Interviewer: The target is archaeal elongation factor 1-beta: MADAAVKIRIMPDSPDTNLDEIESEARKIIERHKGKIAKVEQEPIAFGLKAVVLTFSIIENFNQDPLENELRKISHVSSAEIIDFRRISF

The starting minibinder is: PPPSPEEYLRRRRAREEIVKPVLLRFLREELRRRNGGRPLSPEPEEEAAALARFFARFFARRVYPSGDEAERRIEAEIARHAPFFRRLIARAAQ

Folding the sequences together gives this model.
Amino acid sequence: MADAAVKIRIMPDSPDTNLDEIESEARKIIERHKGKIAKVEQEPIAFGLKAVVLTFSIIENFNQDPLENELRKISHVSSAEIIDFRRISF
Amino acid sequence: PPPSPEEYLRRRRAREEIVKPVLLRFLREELRRRNGGRPLSPEPEEEAAALARFFARFFARRVYPSGDEAERRIEAEIARHAPFFRRLIARAAQ
């Protein structure tokens, strides 16, 4: 009952960065934090840069800062931020 | 107590509106410099706006002093990341 749908955008440090590697590492991190991945997308941003956007469910009171900080440590990541949060009601 | 996830996002979005114009000004200046000072076409202008919108969230993680010093602190944070933005712009020009 107390889950939320969370969307995170991860920005690479170059248009040439392998987004599949970022996705793979992000999935591991999110799953370690007990998140369940629902969707992964690539979003064109600007100047040839694309972001990886992950949508997952997790307990609504999860610790946001540790998750975001781990994602920011992924190789070739310039930023990682929660961009949407929605409570899931049953 | 820490803010709820909704309050956290709301506070960040408010700071984004302060950061966004400062970041956009930086990006436009970098684009003009690479364009020999000439006016930018619409496509680079729109891309700069998009990048400013998306990266404003990154800089909005930090809480800045109020008043006149906010802009200077935001500029300093942007400057620490200037090589990234310059590299991105340079690759797009090729």

Designer: All structures and outcomes here are computed predictions, so real binding may differ.

Interviewer: In helix 2, binder E47 rests against target A46 and F47 and hydrogen-bonds to the latter's backbone. Would E47->L make a stronger or weaker candidate?

Designer: Weaker, the prediction suggests. The mutant cannot be placed reliably on the target, so its contacts are unknown. Leucine's side chain cannot form that hydrogen bond, which may be the cost.

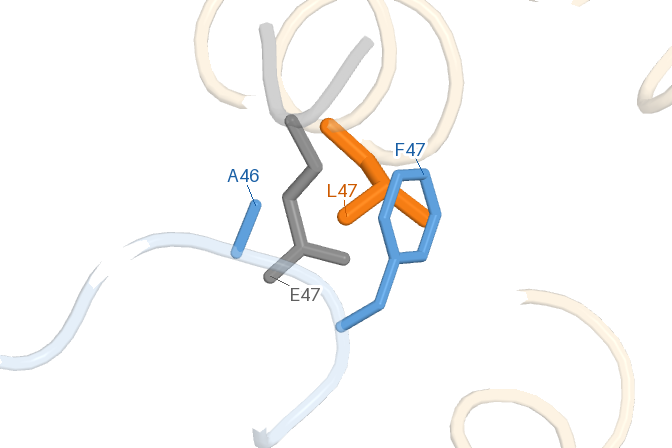
E47->L overlaid on the earlier pose, with the old side chain gray, the new one orange, and target A46 and F47 blue. The close-ups each come from a single predicted structure, whose polar contacts are dashed; the text goes by what most predictions agree on, which may be fewer bonds.

Interviewer: Next door, binder A48 only grazes target F47. Is A48->I predicted to strengthen or weaken binding?

Designer: Neither; predicted binding stays about the same. Isoleucine settles against target F47, but binder L31 loses that ring and binder R91 leaves target P15. The changes may cancel.

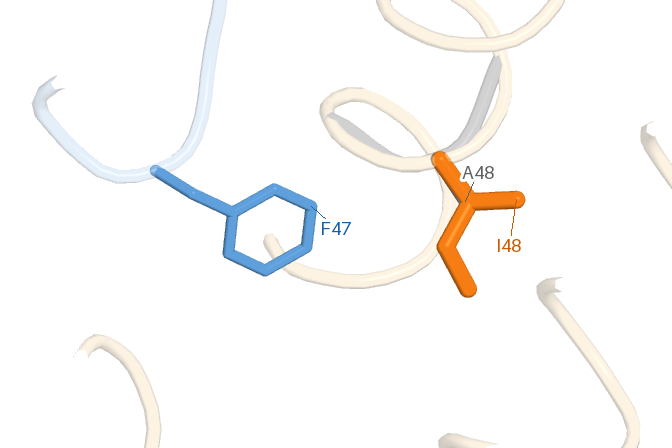
A48->I beside target F47.

Interviewer: In helix 1, binder Y8 hydrogen-bonds to target E68. Should Y8->N count as a gain-of-binding mutation?

Designer: No, it is predicted to be neutral. The shorter asparagine finds no lasting partner, suggesting that the tyrosine's bond is dispensable.

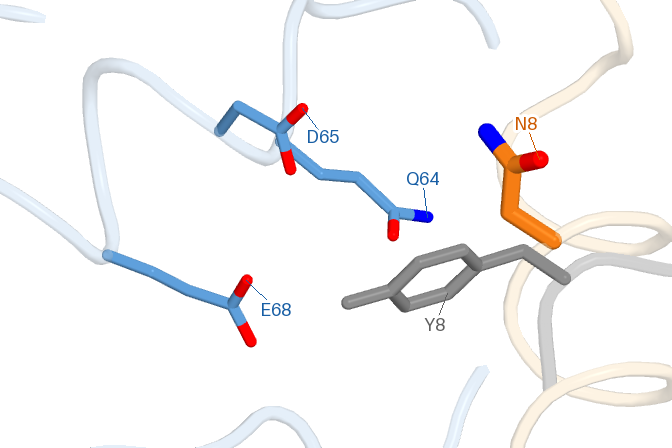
Y8->N with target Q64, D65 and E68.

Interviewer: Binder L51, in helix 2, lies against target A46 and F47. What happens with L51->W?

Designer: Predicted binding deteriorates, and no dependable bound arrangement emerges. Tryptophan may be too bulky for a space that suits leucine. The starting design remains the incumbent.

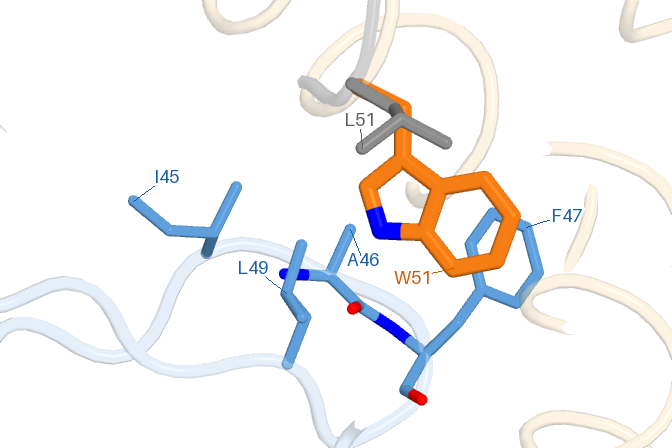
L51->W overlaid on the earlier pose, with target I45, A46, F47 and L49.

Interviewer: A turn along, binder F54 contacts target R9 and I45. What would you expect from F54->A?

Designer: Expect much stronger binding; this mutant becomes the incumbent. Alanine still touches target I45. Elsewhere, binder R13 gains a salt bridge to target D84, binder R57 hydrogen-bonds to the backbone of target I83, and binder F58 reaches target E81. The large ring probably keeps the helices from settling against the target's strands.

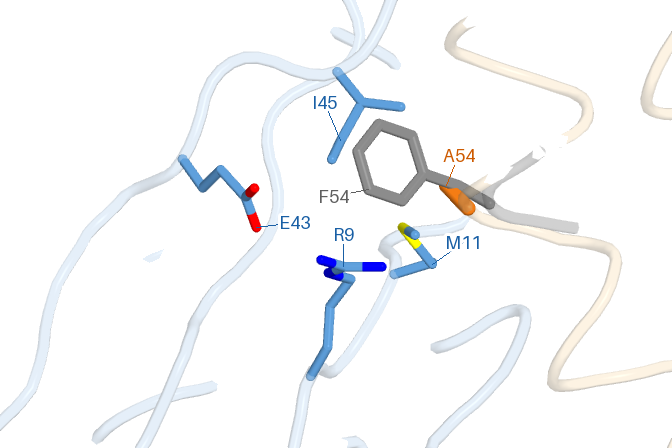
F54->A with target R9, M11, E43 and I45.

Interviewer: Binder F55, also in helix 2, touches target M11 and L49. Does F55->Y improve binding?

Designer: Yes, in the prediction, and it is carried forward. Tyrosine keeps target M11, trades target L49 for S78 and S79, and hydrogen-bonds to S78. A ring tipped with a hydroxyl seems to suit this boundary between greasy and polar surface.

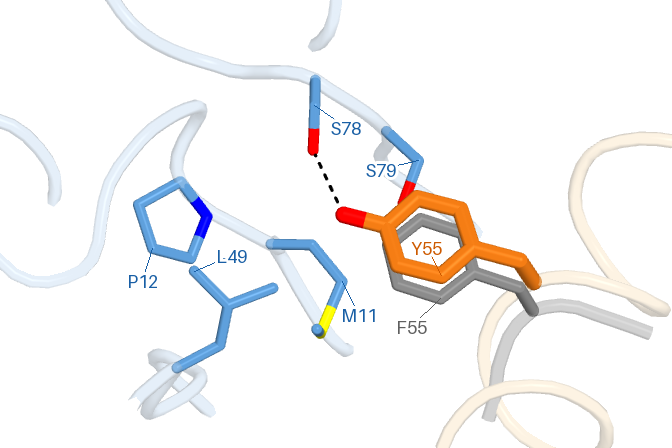
F55->Y with target M11, L49, S78 and S79.

Interviewer: Further along helix 2, binder F58 leans on target S79 and E81. Is F58->S a stronger or weaker candidate?

Designer: Neither; it is modelled as equivalent. Serine hydrogen-bonds to target E81, perhaps offsetting the lost packing. Binder P3 and P5 gain contacts, while binder E6, Y8 and L9 lose some.

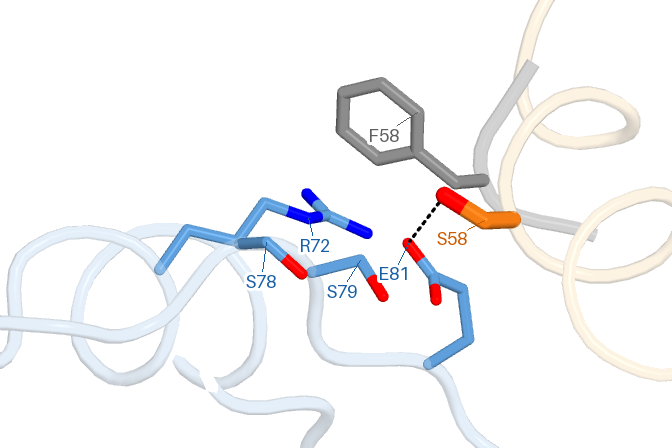
F58->S with target R72, S78, S79 and E81.

Interviewer: Would F58->M, replacing that same ring against target S79 and E81, strengthen or weaken binding?

Designer: Predicted binding hardly moves. Methionine keeps target S79, and binder R12 and R61 engage target E81, but binder Y55 loses packing against target S78 and S79. It looks like an even trade, and phenylalanine stays.

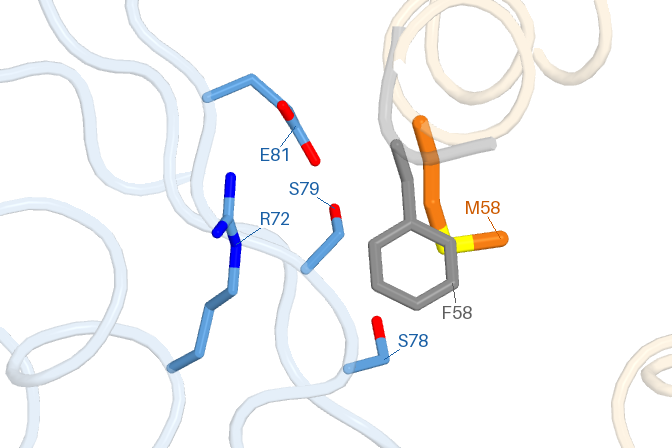
F58->M with target R72, S78, S79 and E81.

Interviewer: Binder E47 still touches target A46 and F47, bonding to the latter's backbone. Is E47->Q a gain-of-binding mutation?

Designer: No, computed binding is level. Glutamine loses target A46 but keeps the packing and hydrogen bond with target F47. Taken with the leucine mutant, this suggests that hydrogen bonding matters more here than charge.

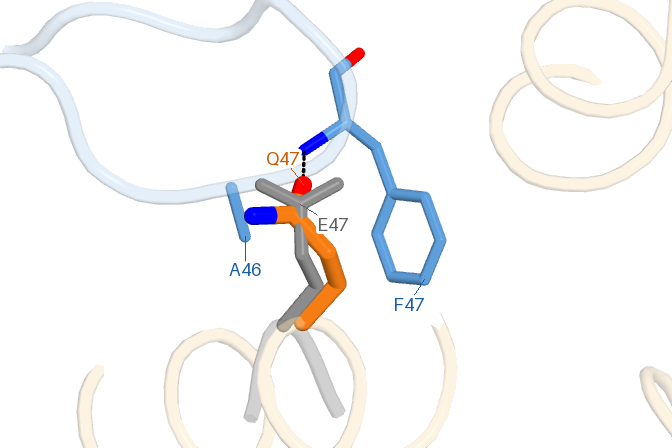
E47->Q beside target A46 and F47.

Interviewer: In helix 3, binder L88 nestles among target P15, F47 and L49. What happens when the binder carries L88->K?

Designer: Predicted binding deteriorates sharply. Lysine retains target L49 and hydrogen-bonds to the backbone of target D13, but gives up target P15 and F47. Binder Y55 also loses packing against target S78. The likely problem is putting a charge into a hydrophobic patch, a cost the new bond cannot repay.

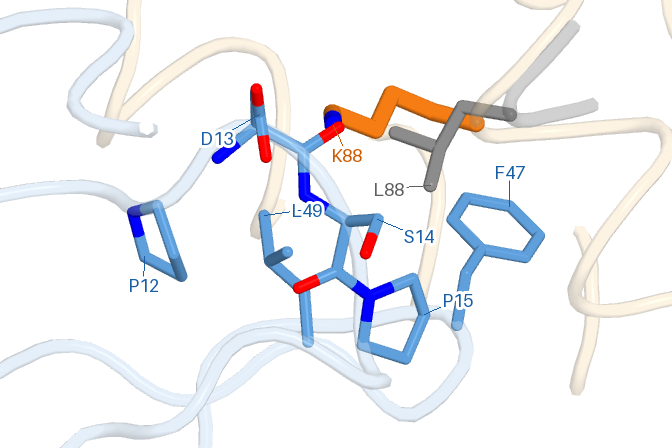
L88->K with target D13, P15, F47 and L49.

Interviewer: In helix 2, binder R57 touches target E81 and I83 and bonds to the latter's backbone. What would you expect from R57->P?

Designer: Expect stronger binding, probably, so it joins the incumbent. Proline touches only target E81, but helix 1 changes partners. Binder P5 gains target N61 and F62, and binder L9 gains target D84. Binder R12 escapes the like charge of target R72, though it loses a salt bridge to target E68, and binder Y8 loses its bond to target D65. Proline often bends helices and may adjust the fit, but its own contact doesn't explain the gain.

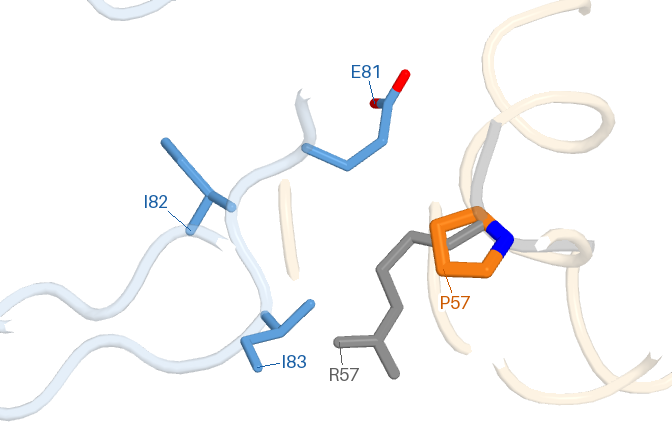
R57->P with target E81, I82 and I83.

Interviewer: Beside that proline, binder F58 now touches just target S79. Does F58->M improve binding in this setting?

Designer: No, the prediction is roughly neutral again. Methionine makes the same contact, so an aromatic ring seems unnecessary here.

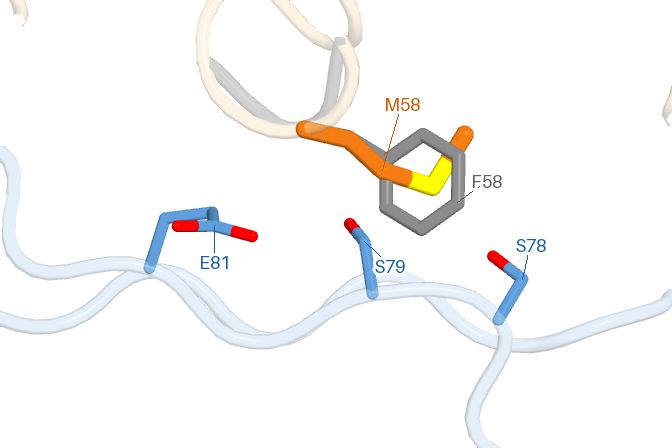
F58->M with target S78, S79 and E81.

Interviewer: Early in helix 1, binder P5 sits against target N61, F62 and F85. Would P5->T be a stronger or weaker candidate?

Designer: Neither; the two are predicted to be equivalent. Threonine holds only target F85, and binder L9 loses target D84. Those lost contacts apparently contribute little.

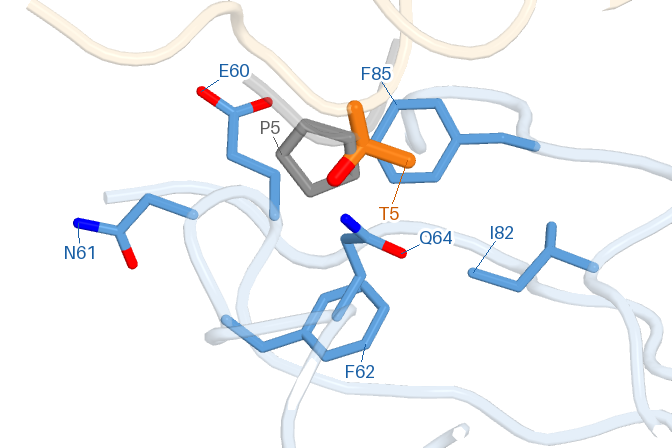
P5->T with target N61, F62, Q64 and F85.

Interviewer: Binder Y8 now rests on target Q64. Is Y8->K predicted to strengthen or weaken binding?

Designer: Predicted binding stays about the same. Lysine forms a salt bridge with target D65 and binder E6 gains packing against target R87, while binder P5 and L9 shed contacts. Salt bridges near water often add little, which may apply here.

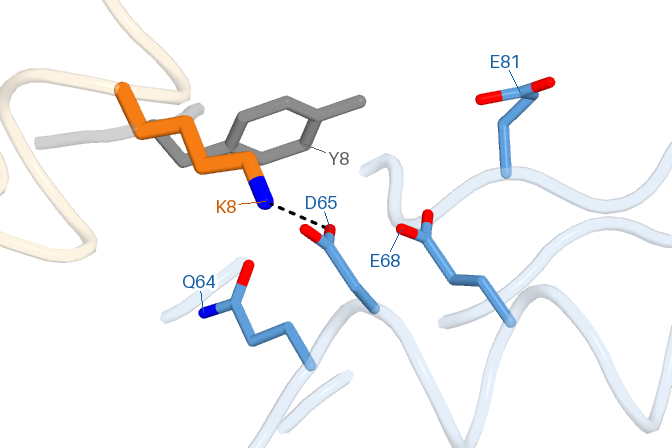
Y8->K with target Q64, D65 and E68.

Interviewer: Binder A50, in helix 2, just brushes target I45 and A46. Should A50->W be considered a gain-of-binding mutation?

Designer: No, modelled binding is unchanged. Even tryptophan only skims those residues, so its bulk probably points away from the target.

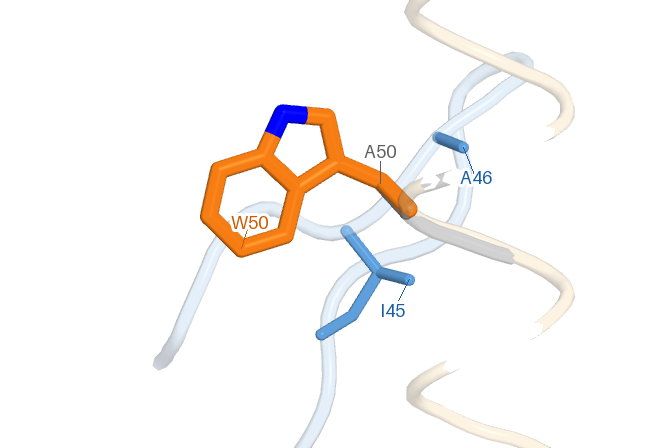
A50->W near target I45 and A46.

Interviewer: Binder A54 now fits against target M11 and I45. What happens with A54->W?

Designer: Binding is predicted to deteriorate. Tryptophan touches target R9, M11, E43, I45 and A51, but binder P5 loses target N61 and F62, and binder Y8 loses target Q64. As with phenylalanine, bulk here seems to disturb the wider fit despite plentiful local contact. Alanine stays.

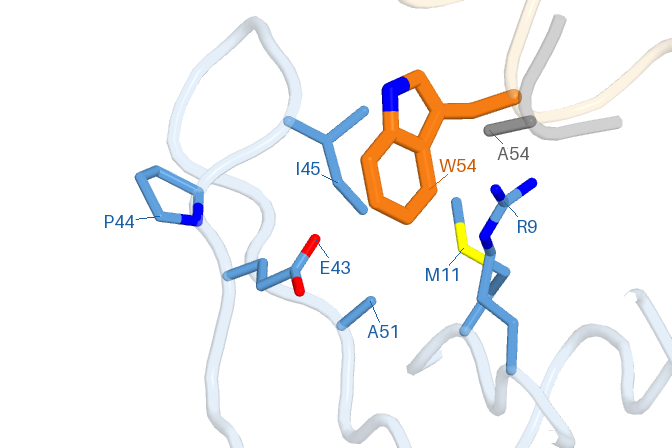
A54->W with target R9, M11, E43, I45 and A51.

Interviewer: In helix 1, binder R13 bonds to the backbone of target I83 and forms a salt bridge with target D84. What would you expect from R13->K?

Designer: Expect roughly unchanged binding. Lysine keeps the backbone bond without the salt bridge, suggesting that the bridge is not essential.

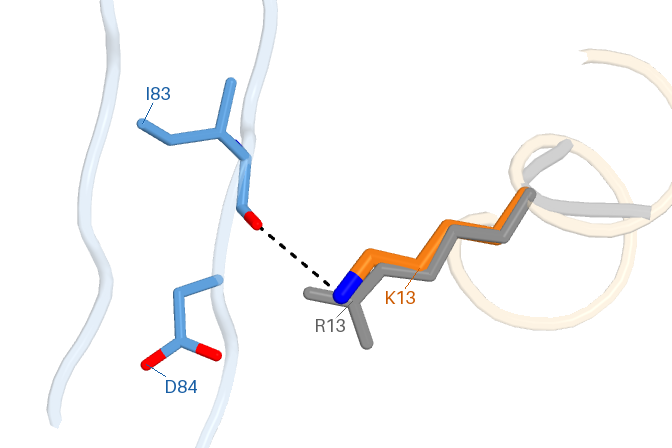
R13->K beside target I83 and D84.

Interviewer: In this incumbent, binder E47 retains its packing against target A46 and F47 and its backbone bond. Does E47->Q improve binding now?

Designer: No, it is computed as roughly neutral. Glutamine preserves all those contacts, again implying that an amide can stand in for the acid.

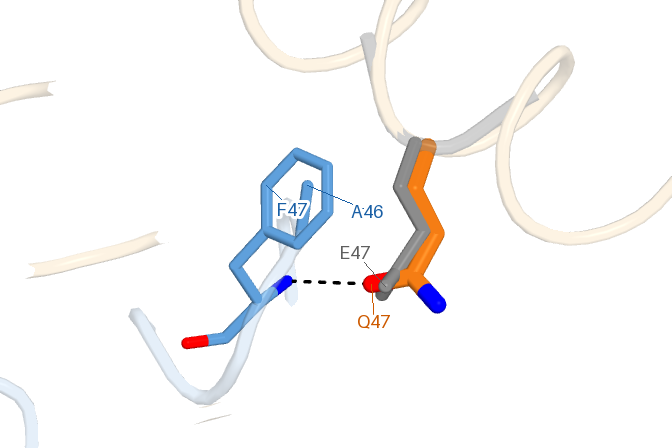
E47->Q with target A46 and F47.

Interviewer: Binder P3, in the opening loop, scarcely reaches target Q64. Would P3->L be a stronger or weaker candidate?

Designer: Neither, by the prediction. Leucine makes similarly faint contact, probably because this position lies at the fringe of the interface.

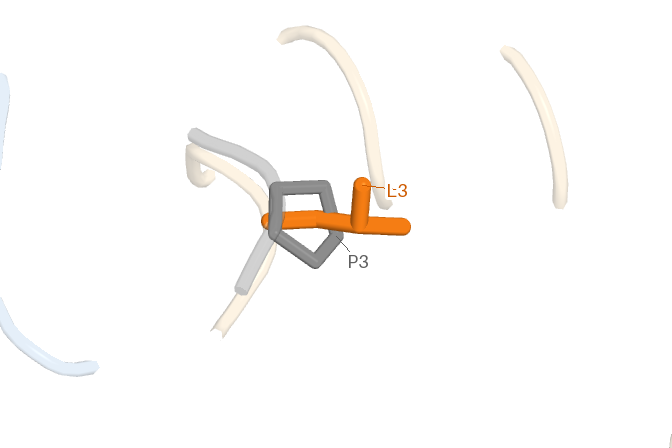
P3->L, with no target residue close enough to be drawn.

Interviewer: Which design ranks best overall?

Designer: The one carrying F54->A/F55->Y/R57->P, predicted to bind far better than the start, with a confidently modelled interface: PPPSPEEYLRRRRAREEIVKPVLLRFLREELRRRNGGRPLSPEPEEEAAALARAYAPFFARRVYPSGDEAERRIEAEIARHAPFFRRLIARAAQ

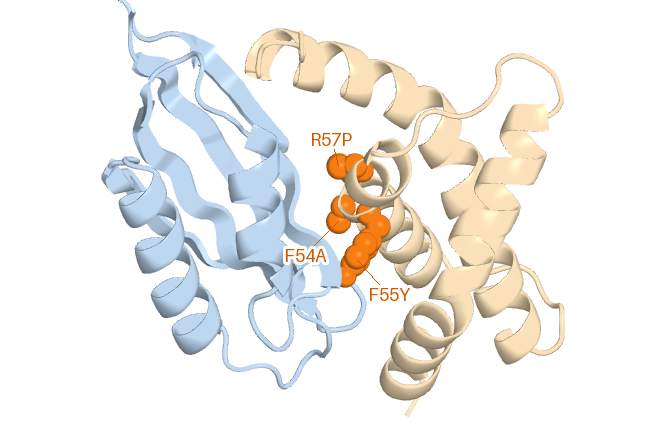
The final complex, with the target pale blue, the binder pale orange, and the side chains of F54->A/F55->Y/R57->P as orange spheres.

Interviewer: What does this target want from a binder?

Designer: The predictions favor hydrophobic cover over target P15, A46, F47 and L49, with leucines at binder positions 51 and 88. Binder position 47 does best with a hydrogen-bonding side chain, either glutamate or glutamine. Against the target's strands, they favor a small residue at binder position 54, tyrosine at 55 to reach target S78, and proline at 57, though that may be particular to this scaffold.

Helix 1 adds packing and polar contacts along target E81 to R87. Binder positions 3, 5, 8, 13, 48, 50 and 58 tolerate the mutations tried without a predicted gain. The changes to avoid in the binder are large rings at 51 or 54, loss of hydrogen bonding at 47 and, above all, a charged residue like lysine at 88.